Substitutions in a nanobody designed against nucleoside 2-deoxyribosyltransferase

The target is an archaeal nucleoside 2-deoxyribosyltransferase: MKKVFIGQAVTGQDIESLKKEMERVYSALSQAGYKPYSTLEEEGRNKFQKAGDWIRHAFETIDKHDIFLAIVRTEHRSEGMLMEIGYVLSKKKKLVLAINKNVKNSYLADVADEVIEWETLDELESKLEKLKI

The starting binder is a nanobody, numbered sequentially rather than by an antibody scheme: QVQLQESGGGSVQAGGSLTLSCAASGYTNGTVAMGWFRQAPGKENEGVAAIFFALGITTYADSVKGRFTISRDNAKDTVYLRMNSLKPEDTAIYYCASEVWDEEEPDFYDYWGQGTQVTVSS

Co-folded model of the target and the binder:
């Protein structure tokens, strides 16, 4: 079973809405035969004194996943997600970009191995349920 | 190392209910998720339900949605699978599984129980 690390912006998000959305994303990936993991899995186990230690831990866990799935919802650029994507590119790990159709002028689509465009959560779910990498 | 012990299996008539338990012991600090898989005679293992520990996210196979509920007792390192409205096609060996991140030797490790039989008669 291939393992998928999900990267996304968390800062400034409505956390309760994000949790509900991720429940649907996790279910879609699980139905497609993938094992999902995200930075949200680490929030309840935050043991790092420095934010920099958190990103280095994220790199360790990314190393243990087959695919990095970046979910981009808005024009906001998360520092952490961008560092994770840079790490993924440097390690030549598979990068899948799930980017909302309303997001314009992003370099990320040019560097991703696969691009999934979406407008609604239903559309994102449907495309992730059929993901074959 | 983690040990998983399933219990609560047995025989029941169609429409009945059972609750499975999975108790985890040993090194459980880094548990990311626990869940249930099943294997019916002549079929491959399939995922049934999972609970992800950090946010309490649960996932279900389409075939069991609305009938099965996975839950966790945080104080006891135990997960439960409440199975309602059981059908003959739910007959299988049910395996508990755990995914654990080990900080001392950084990697994800999977642990499996020995399985418990569930038999649903018509």
């Amino acid at each position: 079973m291939k393992k998928v690390f999900i990267g996304q912006a968390v800062t400034g998000q409505d956390i309760e809405s994000l949790k509900k959305e991720m429940e649907r994303v996790y279910s879609a990936l699980s139905q497609a035969g993938y094992k999902p993991y995200s930075t949200l899995e680490e929030e309840g186990r935050n043991k790092f004194q420095k934010a920099g230690d958190w990103i280095r831990h994220a790199f360790e866990t990314i190393d243990k996943h087959d695919i990095f799935l970046a979910i981009v919802r808005t024009e906001h650029r998360s520092e952490g997600m961008l560092m994770e994507i840079g790490y993924v590119l440097s390690k030549k790990k598979k990068l899948v970009l799930a980017i909302n159709k309303n997001v314009k002028n992003s370099y990320l689509a040019d560097v991703a191995d696969e691009v999934i465009e979406w407008e609604t959560l239903d559309e994102l779910e449907s495309k992730l349920e059929k993901l074959k990498i | 190392q983690v040990q998983l012990q399933e219990s609560g299996g047995g025989s029941v008539q169609a429409g009945g209910s059972l609750t499975l338990s999975c108790a985890a012991s040993g090194y459980t600090n880094g548990t990311v998720a626990m869940g249930w898989f099943r294997q019916a005679p002549g079929k491959e293992n399939e995922g049934v339900a999972a609970i992800f520990f950090a946010l309490g996210i649960t996932t279900y196979a389409d075939s069991v949605k609305g009938r099965f509920t996975i839950s966790r007792d945080n104080a006891k390192d135990t997960v439960y699978l409440r199975m309602n409205s059981l059908k003959p096609e739910d007959t299988a060996i049910y395996y508990c599984a755990s995914e654990v991140w080990d900080e001392e030797e950084p990697d994800f490790y999977d642990y499996w129980g020995q399985g418990t039989q569930v038999t649903v008669s018509s």

All structures and effects described here are computed predictions, plausible but untested by experiment.

Step 1. Introduced into the starting binder, p.Phe52Val + p.Leu55Gly gives a predicted affinity that is severely compromised. In the binder's CDR2 loop, Phe52 rests against target Tyr26, Pro36 and Glu41, and Leu55 against target Lys19 and Leu40. The variant cannot be placed reliably, perhaps because so much hydrophobic surface is gone. The starting binder remains the template, the best design so far, on which the next step builds.

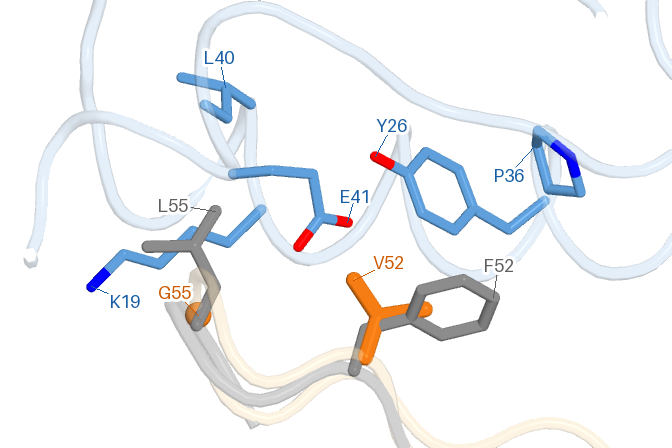
The p.Phe52Val + p.Leu55Gly variant laid onto the template's pose, with old side chains gray, new ones orange, and target Lys19, Tyr26, Pro36, Leu40 and Glu41 blue. In every panel, a dashed line is a polar contact in that particular model; the description keeps to bonds found in a majority of the models.

Step 2. The predicted status of p.Glu99Asp is affinity greatly diminished versus the template. Glu99, in the binder's CDR3, forms salt bridges with target Lys3 and Lys35, both on strands. Aspartate keeps the charge but is one methylene shorter, and no dependable binding mode emerges, which suggests that reach matters here. Glu99 stays.

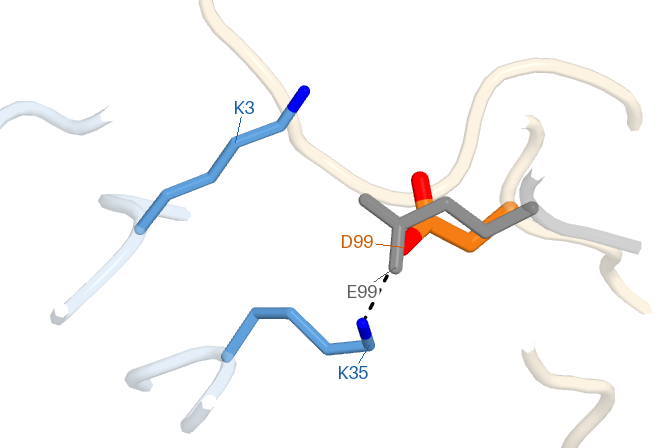
The p.Glu99Asp substitution beside target Lys3 and Lys35.

Step 3. As a variant of the template, p.Phe108Tyr is predicted to be a much weaker binder. Phe108 of CDR3 nestles among target Tyr37, Thr61, Lys64 and His65. Tyrosine adds only a hydroxyl, yet the complex becomes uncertain. The site may lack the room or the hydrogen-bond partner for that group, and the substitution is dropped.

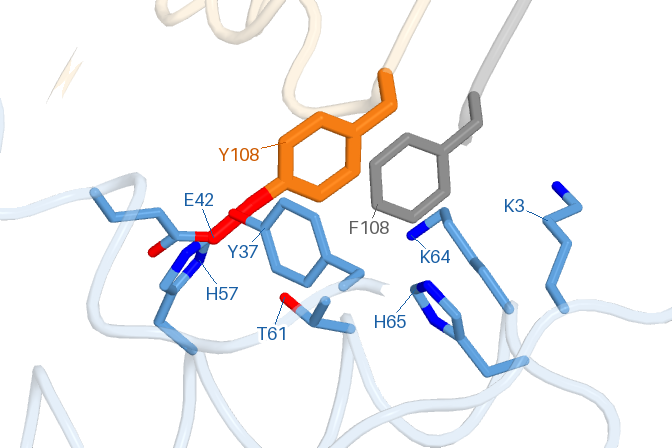
The p.Phe108Tyr substitution among target residues including Tyr37, Thr61, Lys64 and His65.

Step 4. Introduced into the binder, p.Thr58Ala gives a computed affinity that is roughly conserved. Thr58 in CDR2 only grazes target Glu23 and Ser27, and alanine makes no consistent contact. The threonine side chain apparently contributes little, but removing it brings no gain, so the template is unchanged.

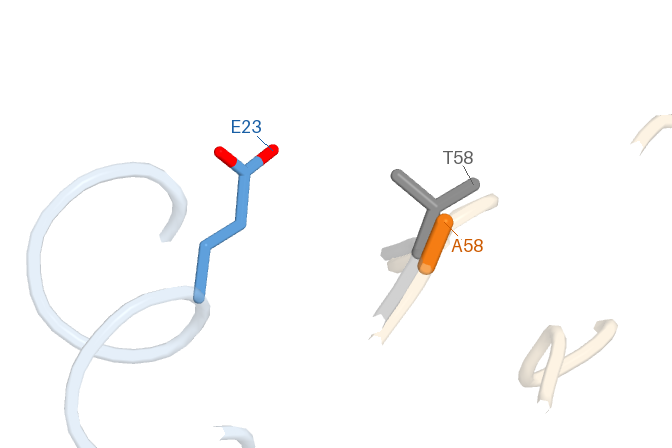
The p.Thr58Ala substitution near target Glu23.

Step 5. For p.Ala54Met + p.Phe108Leu, modelled affinity is sharply diminished versus the template. Binder Ala54, in CDR2, lies against target Glu41, while Phe108 occupies the site beside target Tyr37 and His65. Leucine may fill that site less well than a flat ring, but the variant has no trustworthy placement and the methionine could also be responsible. Neither is kept.

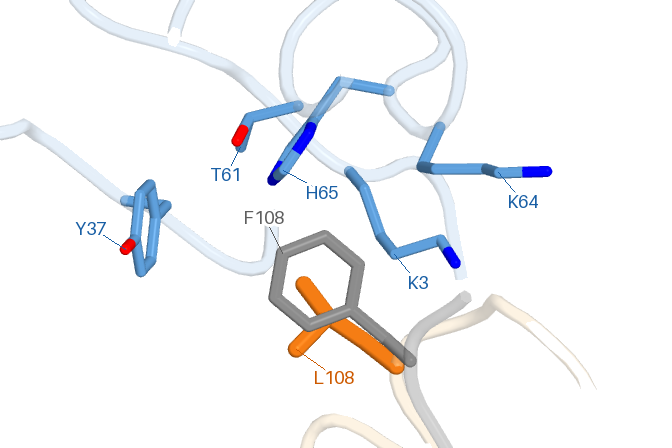
The p.Phe108Leu substitution with target Lys3, Tyr37, Thr61, Lys64 and His65.

Step 6. The variant p.Ala54Tyr + p.Ile57Asn is expected to bind far more weakly than the template. Ile57 of CDR2 lies along a target helix, touching Met22, Glu23 and Tyr26. Asparagine puts a polar amide on that patch, while tyrosine adds bulk near target Glu41. Either could explain why the model finds no convincing complex, and both are discarded.

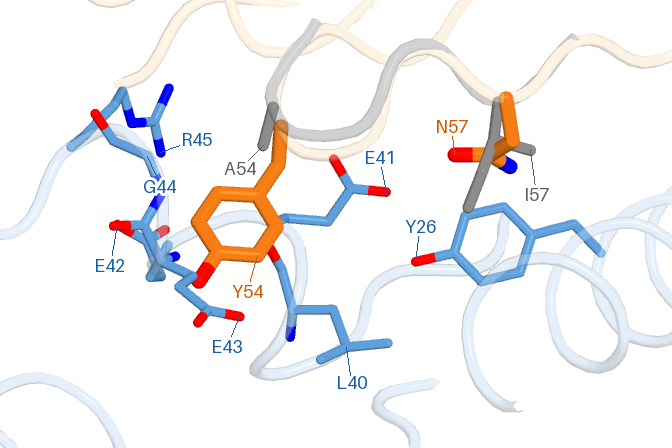
The p.Ala54Tyr + p.Ile57Asn variant laid onto the template's pose, with target Tyr26 and Leu40 through Arg45.

Step 7. Placed in the binder, p.Phe108Trp gives a predicted affinity that is badly compromised. Tryptophan is still aromatic, but its fused rings are probably too large for the space that phenylalanine takes up between target Tyr37, Thr61, Lys64 and His65. The variant's own contacts cannot be assigned with confidence, and Phe108 remains.

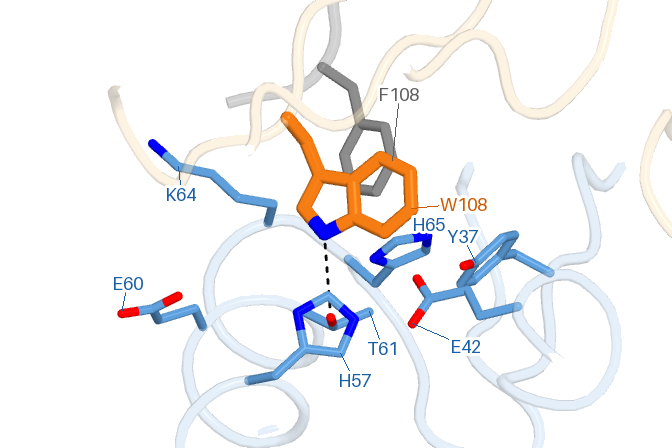
The p.Phe108Trp substitution among target residues including Tyr37, His57, Thr61, Lys64 and His65.

Step 8. The computed status of p.Val32Ile + p.Glu99Asp is affinity far below the template's. Val32, in the binder's CDR1, leans on target Tyr37, and Glu99 pairs with target Lys3 and Lys35. The variant finds no reliable orientation and is set aside. Since p.Glu99Asp did comparable damage alone in step 2, this says little about isoleucine at position 32.

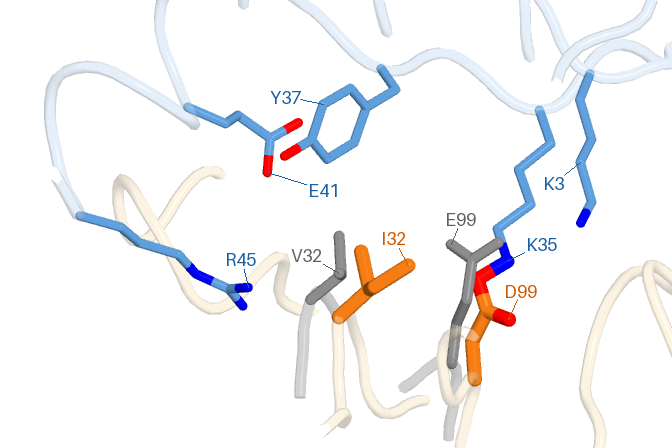
The p.Val32Ile + p.Glu99Asp substitutions with target Lys3, Lys35, Tyr37, Glu41 and Arg45.

Step 9. As a variant of the template, p.Phe52Val + p.Ala54Pro is modelled as a much weaker binder. Valine removes the ring that meets target Tyr26, Pro36 and Glu41, and proline restricts the CDR2 backbone next to that same glutamate. As in step 1, a design carrying Val52 cannot be positioned with any certainty, although neither step tests valine alone. The template stands.

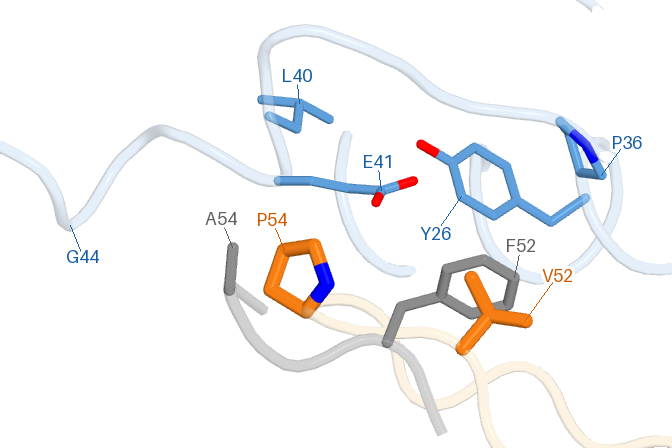
The p.Phe52Val + p.Ala54Pro substitutions with target Tyr26, Pro36, Leu40, Glu41 and Gly44.

Step 10. Introduced into the binder, p.Trp101Ser gives an expected affinity that is heavily compromised. Trp101 of CDR3 spreads across His57, Glu60, Thr61 and Lys64 on a target helix. Serine is presumably too small to cover that surface, and the model no longer settles on a binding mode. Trp101 is retained.

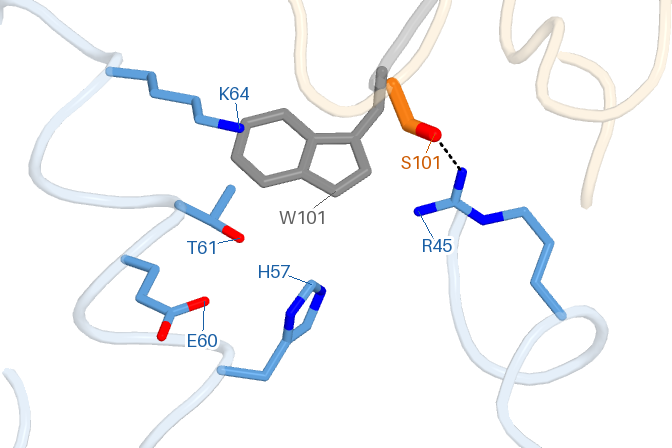
The p.Trp101Ser substitution with target Arg45, His57, Glu60, Thr61 and Lys64.

Step 11. With p.Phe108Met + p.Asp110Pro, predicted affinity is greatly diminished versus the template. Methionine puts a flexible chain in place of the ring beside target Tyr37. Proline removes the carboxylate through which CDR3's Asp110 forms a salt bridge with target Lys35. Both losses are plausible causes, and the poorly defined complex cannot separate them. Neither substitution goes forward.

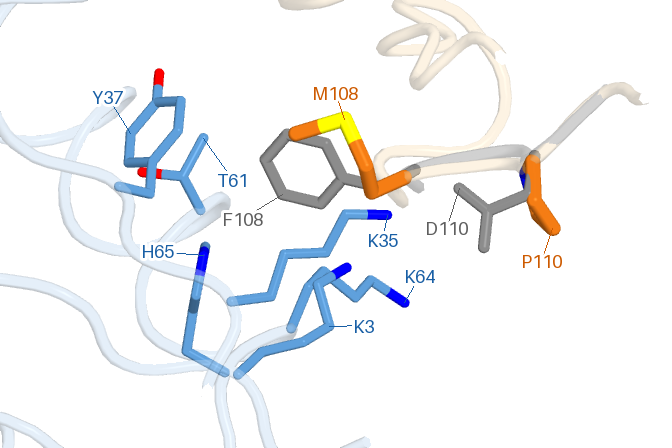
The p.Phe108Met + p.Asp110Pro variant laid onto the template's pose, with target Lys3, Lys35, Tyr37, Thr61, Lys64 and His65.

Step 12. The variant p.Phe108Gly is computed to be a far weaker binder than the template. Glycine offers no side chain to target Tyr37, Thr61, Lys64 and His65, and may also loosen CDR3. No credible placement results, and Phe108 stays. With larger and smaller replacements both faring badly, this site appears to demand a close match in shape.

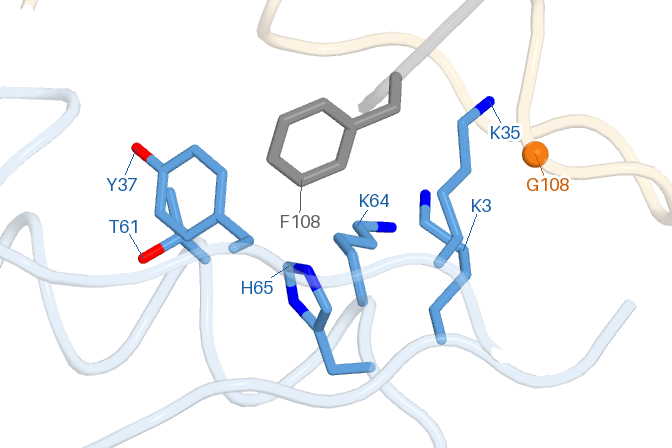
The p.Phe108Gly variant laid onto the template's pose, with target residues including Tyr37, Thr61, Lys64 and His65.

Step 13. Brought into the binder, p.Phe52Asn gives a modelled affinity that is severely compromised. A small polar amide probably cannot replace the ring's broad contact with target Tyr26, Pro36 and Glu41, and the variant's orientation is unresolved. It is dropped, but as a lone substitution it shows that binder position 52 matters in itself.

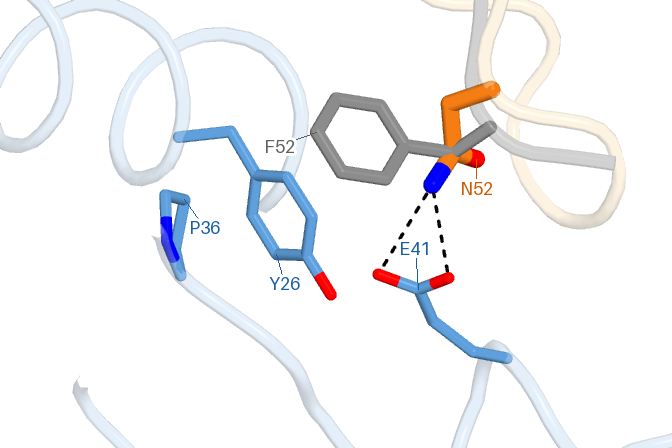
The p.Phe52Asn substitution with target Tyr26, Pro36 and Glu41.

Step 14. The predicted status of p.Phe52Tyr + p.Ala54Arg is affinity improved over the template. Tyr52 preserves the ring's contacts with target Tyr26, Pro36 and Glu41, and Arg54 lies against target Glu41 as alanine did. Over in CDR3, binder Pro106 gains contact with target Glu60. A positive charge near a glutamate may help, as may the more polar ring, but neither substitution is tested alone. This variant becomes the template.

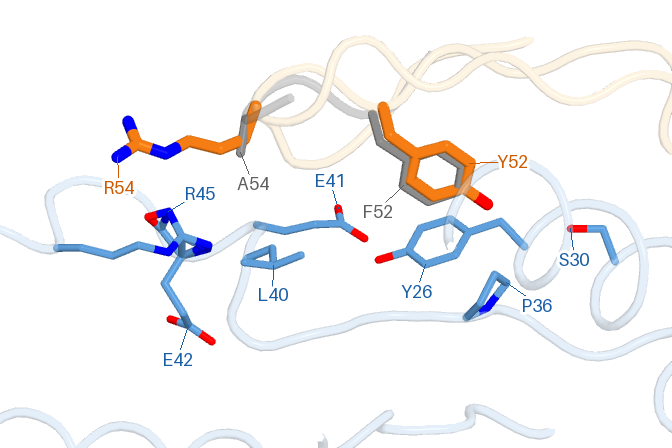
The p.Phe52Tyr + p.Ala54Arg substitutions among target residues including Tyr26, Pro36, Glu41 and Arg45.

Step 15. As a variant of the new template, p.Leu55Ile is predicted to be a stronger binder. Both side chains touch target Leu40 and Glu41, but isoleucine trades target Lys19 for Tyr26, so branching closer to the backbone may suit this hydrophobic patch. Nearby, binder Ile57 picks up target Lys19, and binder Thr58 gains a backbone hydrogen bond to target Glu23. In CDR3, Glu103 switches its salt bridge from target Lys47 to Arg45, and Trp101 loses target His57. Ile55 joins the template.

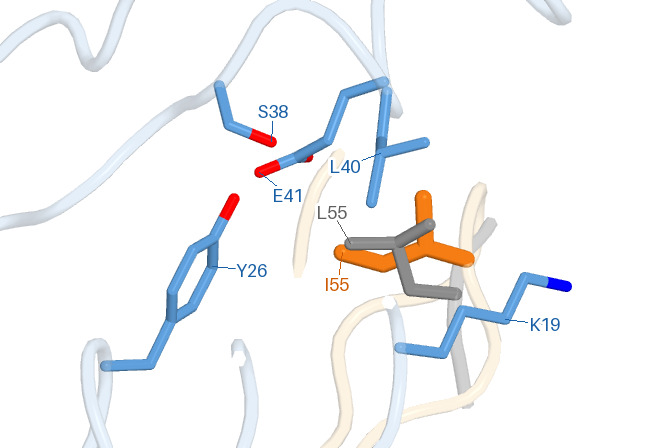
The p.Leu55Ile substitution with target Lys19, Tyr26, Ser38, Leu40 and Glu41.

Step 16. Introduced into the binder, p.Arg54Asp + p.Ile55Leu gives a computed affinity that is compromised. In the template, Arg54 now hydrogen-bonds to target Tyr37 and lies against target Glu41 and Arg45, despite the latter's like charge. Asp54 loses these contacts and sits near target Glu43, which probably repels it, while Leu55 touches target Leu18 alone. Binder Trp101 gains target His57 and Thr61, but other contacts go, including binder Glu103's salt bridge to target Arg45. Because the pair also reverses step 15, aspartate cannot take all the blame. Arg54 and Ile55 stay.

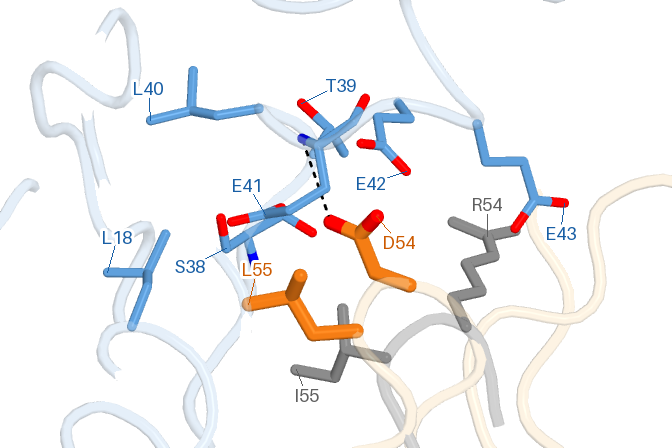
The p.Arg54Asp + p.Ile55Leu substitutions with target Leu18 and Ser38 through Glu43.

Step 17. For p.Thr31Ile + p.Thr58Lys, expected affinity is more or less retained from the template. Thr31 of CDR1 began with a backbone hydrogen bond to target Arg45 but by now has no lasting contact, and neither does Ile31. Lys58 loses the backbone hydrogen bond to target Glu23, merely brushing that residue and Ser27, and target Lys19 passes from binder Ile57 to Ile55. Both substituted positions look peripheral, and the template is unchanged.

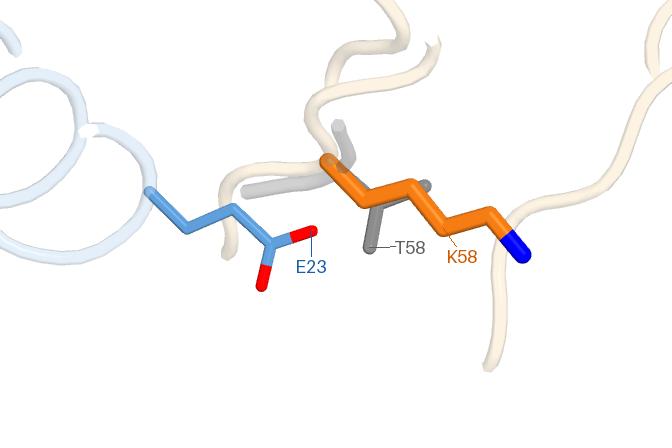
The p.Thr58Lys substitution near target Glu23.

Step 18. As a variant of the template, p.Gly56Phe is modelled as a weaker binder. Gly56 in CDR2 hardly reaches target Glu23, and the added ring only skims target Lys19 and Glu23. These contacts do not explain the loss, though the loop may need a backbone conformation that glycine adopts more easily. Gly56 is kept.

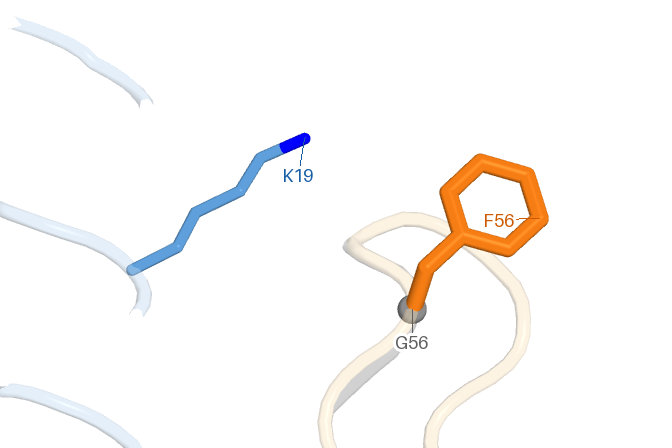
The p.Gly56Phe substitution near target Lys19.

The best design overall comes from step 15 and carries p.Phe52Tyr + p.Ala54Arg + p.Leu55Ile: QVQLQESGGGSVQAGGSLTLSCAASGYTNGTVAMGWFRQAPGKENEGVAAIYFRIGITTYADSVKGRFTISRDNAKDTVYLRMNSLKPEDTAIYYCASEVWDEEEPDFYDYWGQGTQVTVSS

It is predicted to bind far better than the starting nanobody, with moderate confidence in the modelled interface.

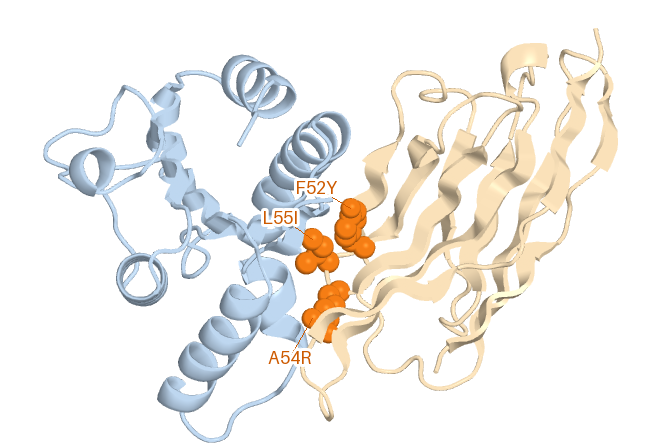
The whole final complex, with the target pale blue, the binder pale orange, and the side chains of binder Tyr52, Arg54 and Ile55 as orange spheres.

Against this target, the predictions favor a CDR3 that combines closely fitted rings with acidic side chains. Phenylalanine suits position 108, among target Lys3, Tyr37, Thr61, Lys64 and His65, and tryptophan suits position 101, against target Arg45, Glu60 and Lys64. Binder Glu99 seems to need its full length to pair with target Lys3 and Lys35, while binder Asp110 and Glu103 add salt bridges to target Lys35 and Arg45, respectively.

In CDR2, the predictions favor an aromatic ring at 52 against target Tyr26, with Tyr52 and Arg54 the best pairing tried. They also favor isoleucine at 55, against target Tyr26, Leu40 and Glu41, alongside the hydrophobic Ile57 that the binder has from the start. Binder positions 31 and 58 tolerate the changes tried, without benefit. The predictions argue against small side chains at 52 or 101, a shorter acid at 99, phenylalanine in place of Gly56, any resizing of Phe108 and, less certainly, a negative charge at 54 or a polar residue at 57.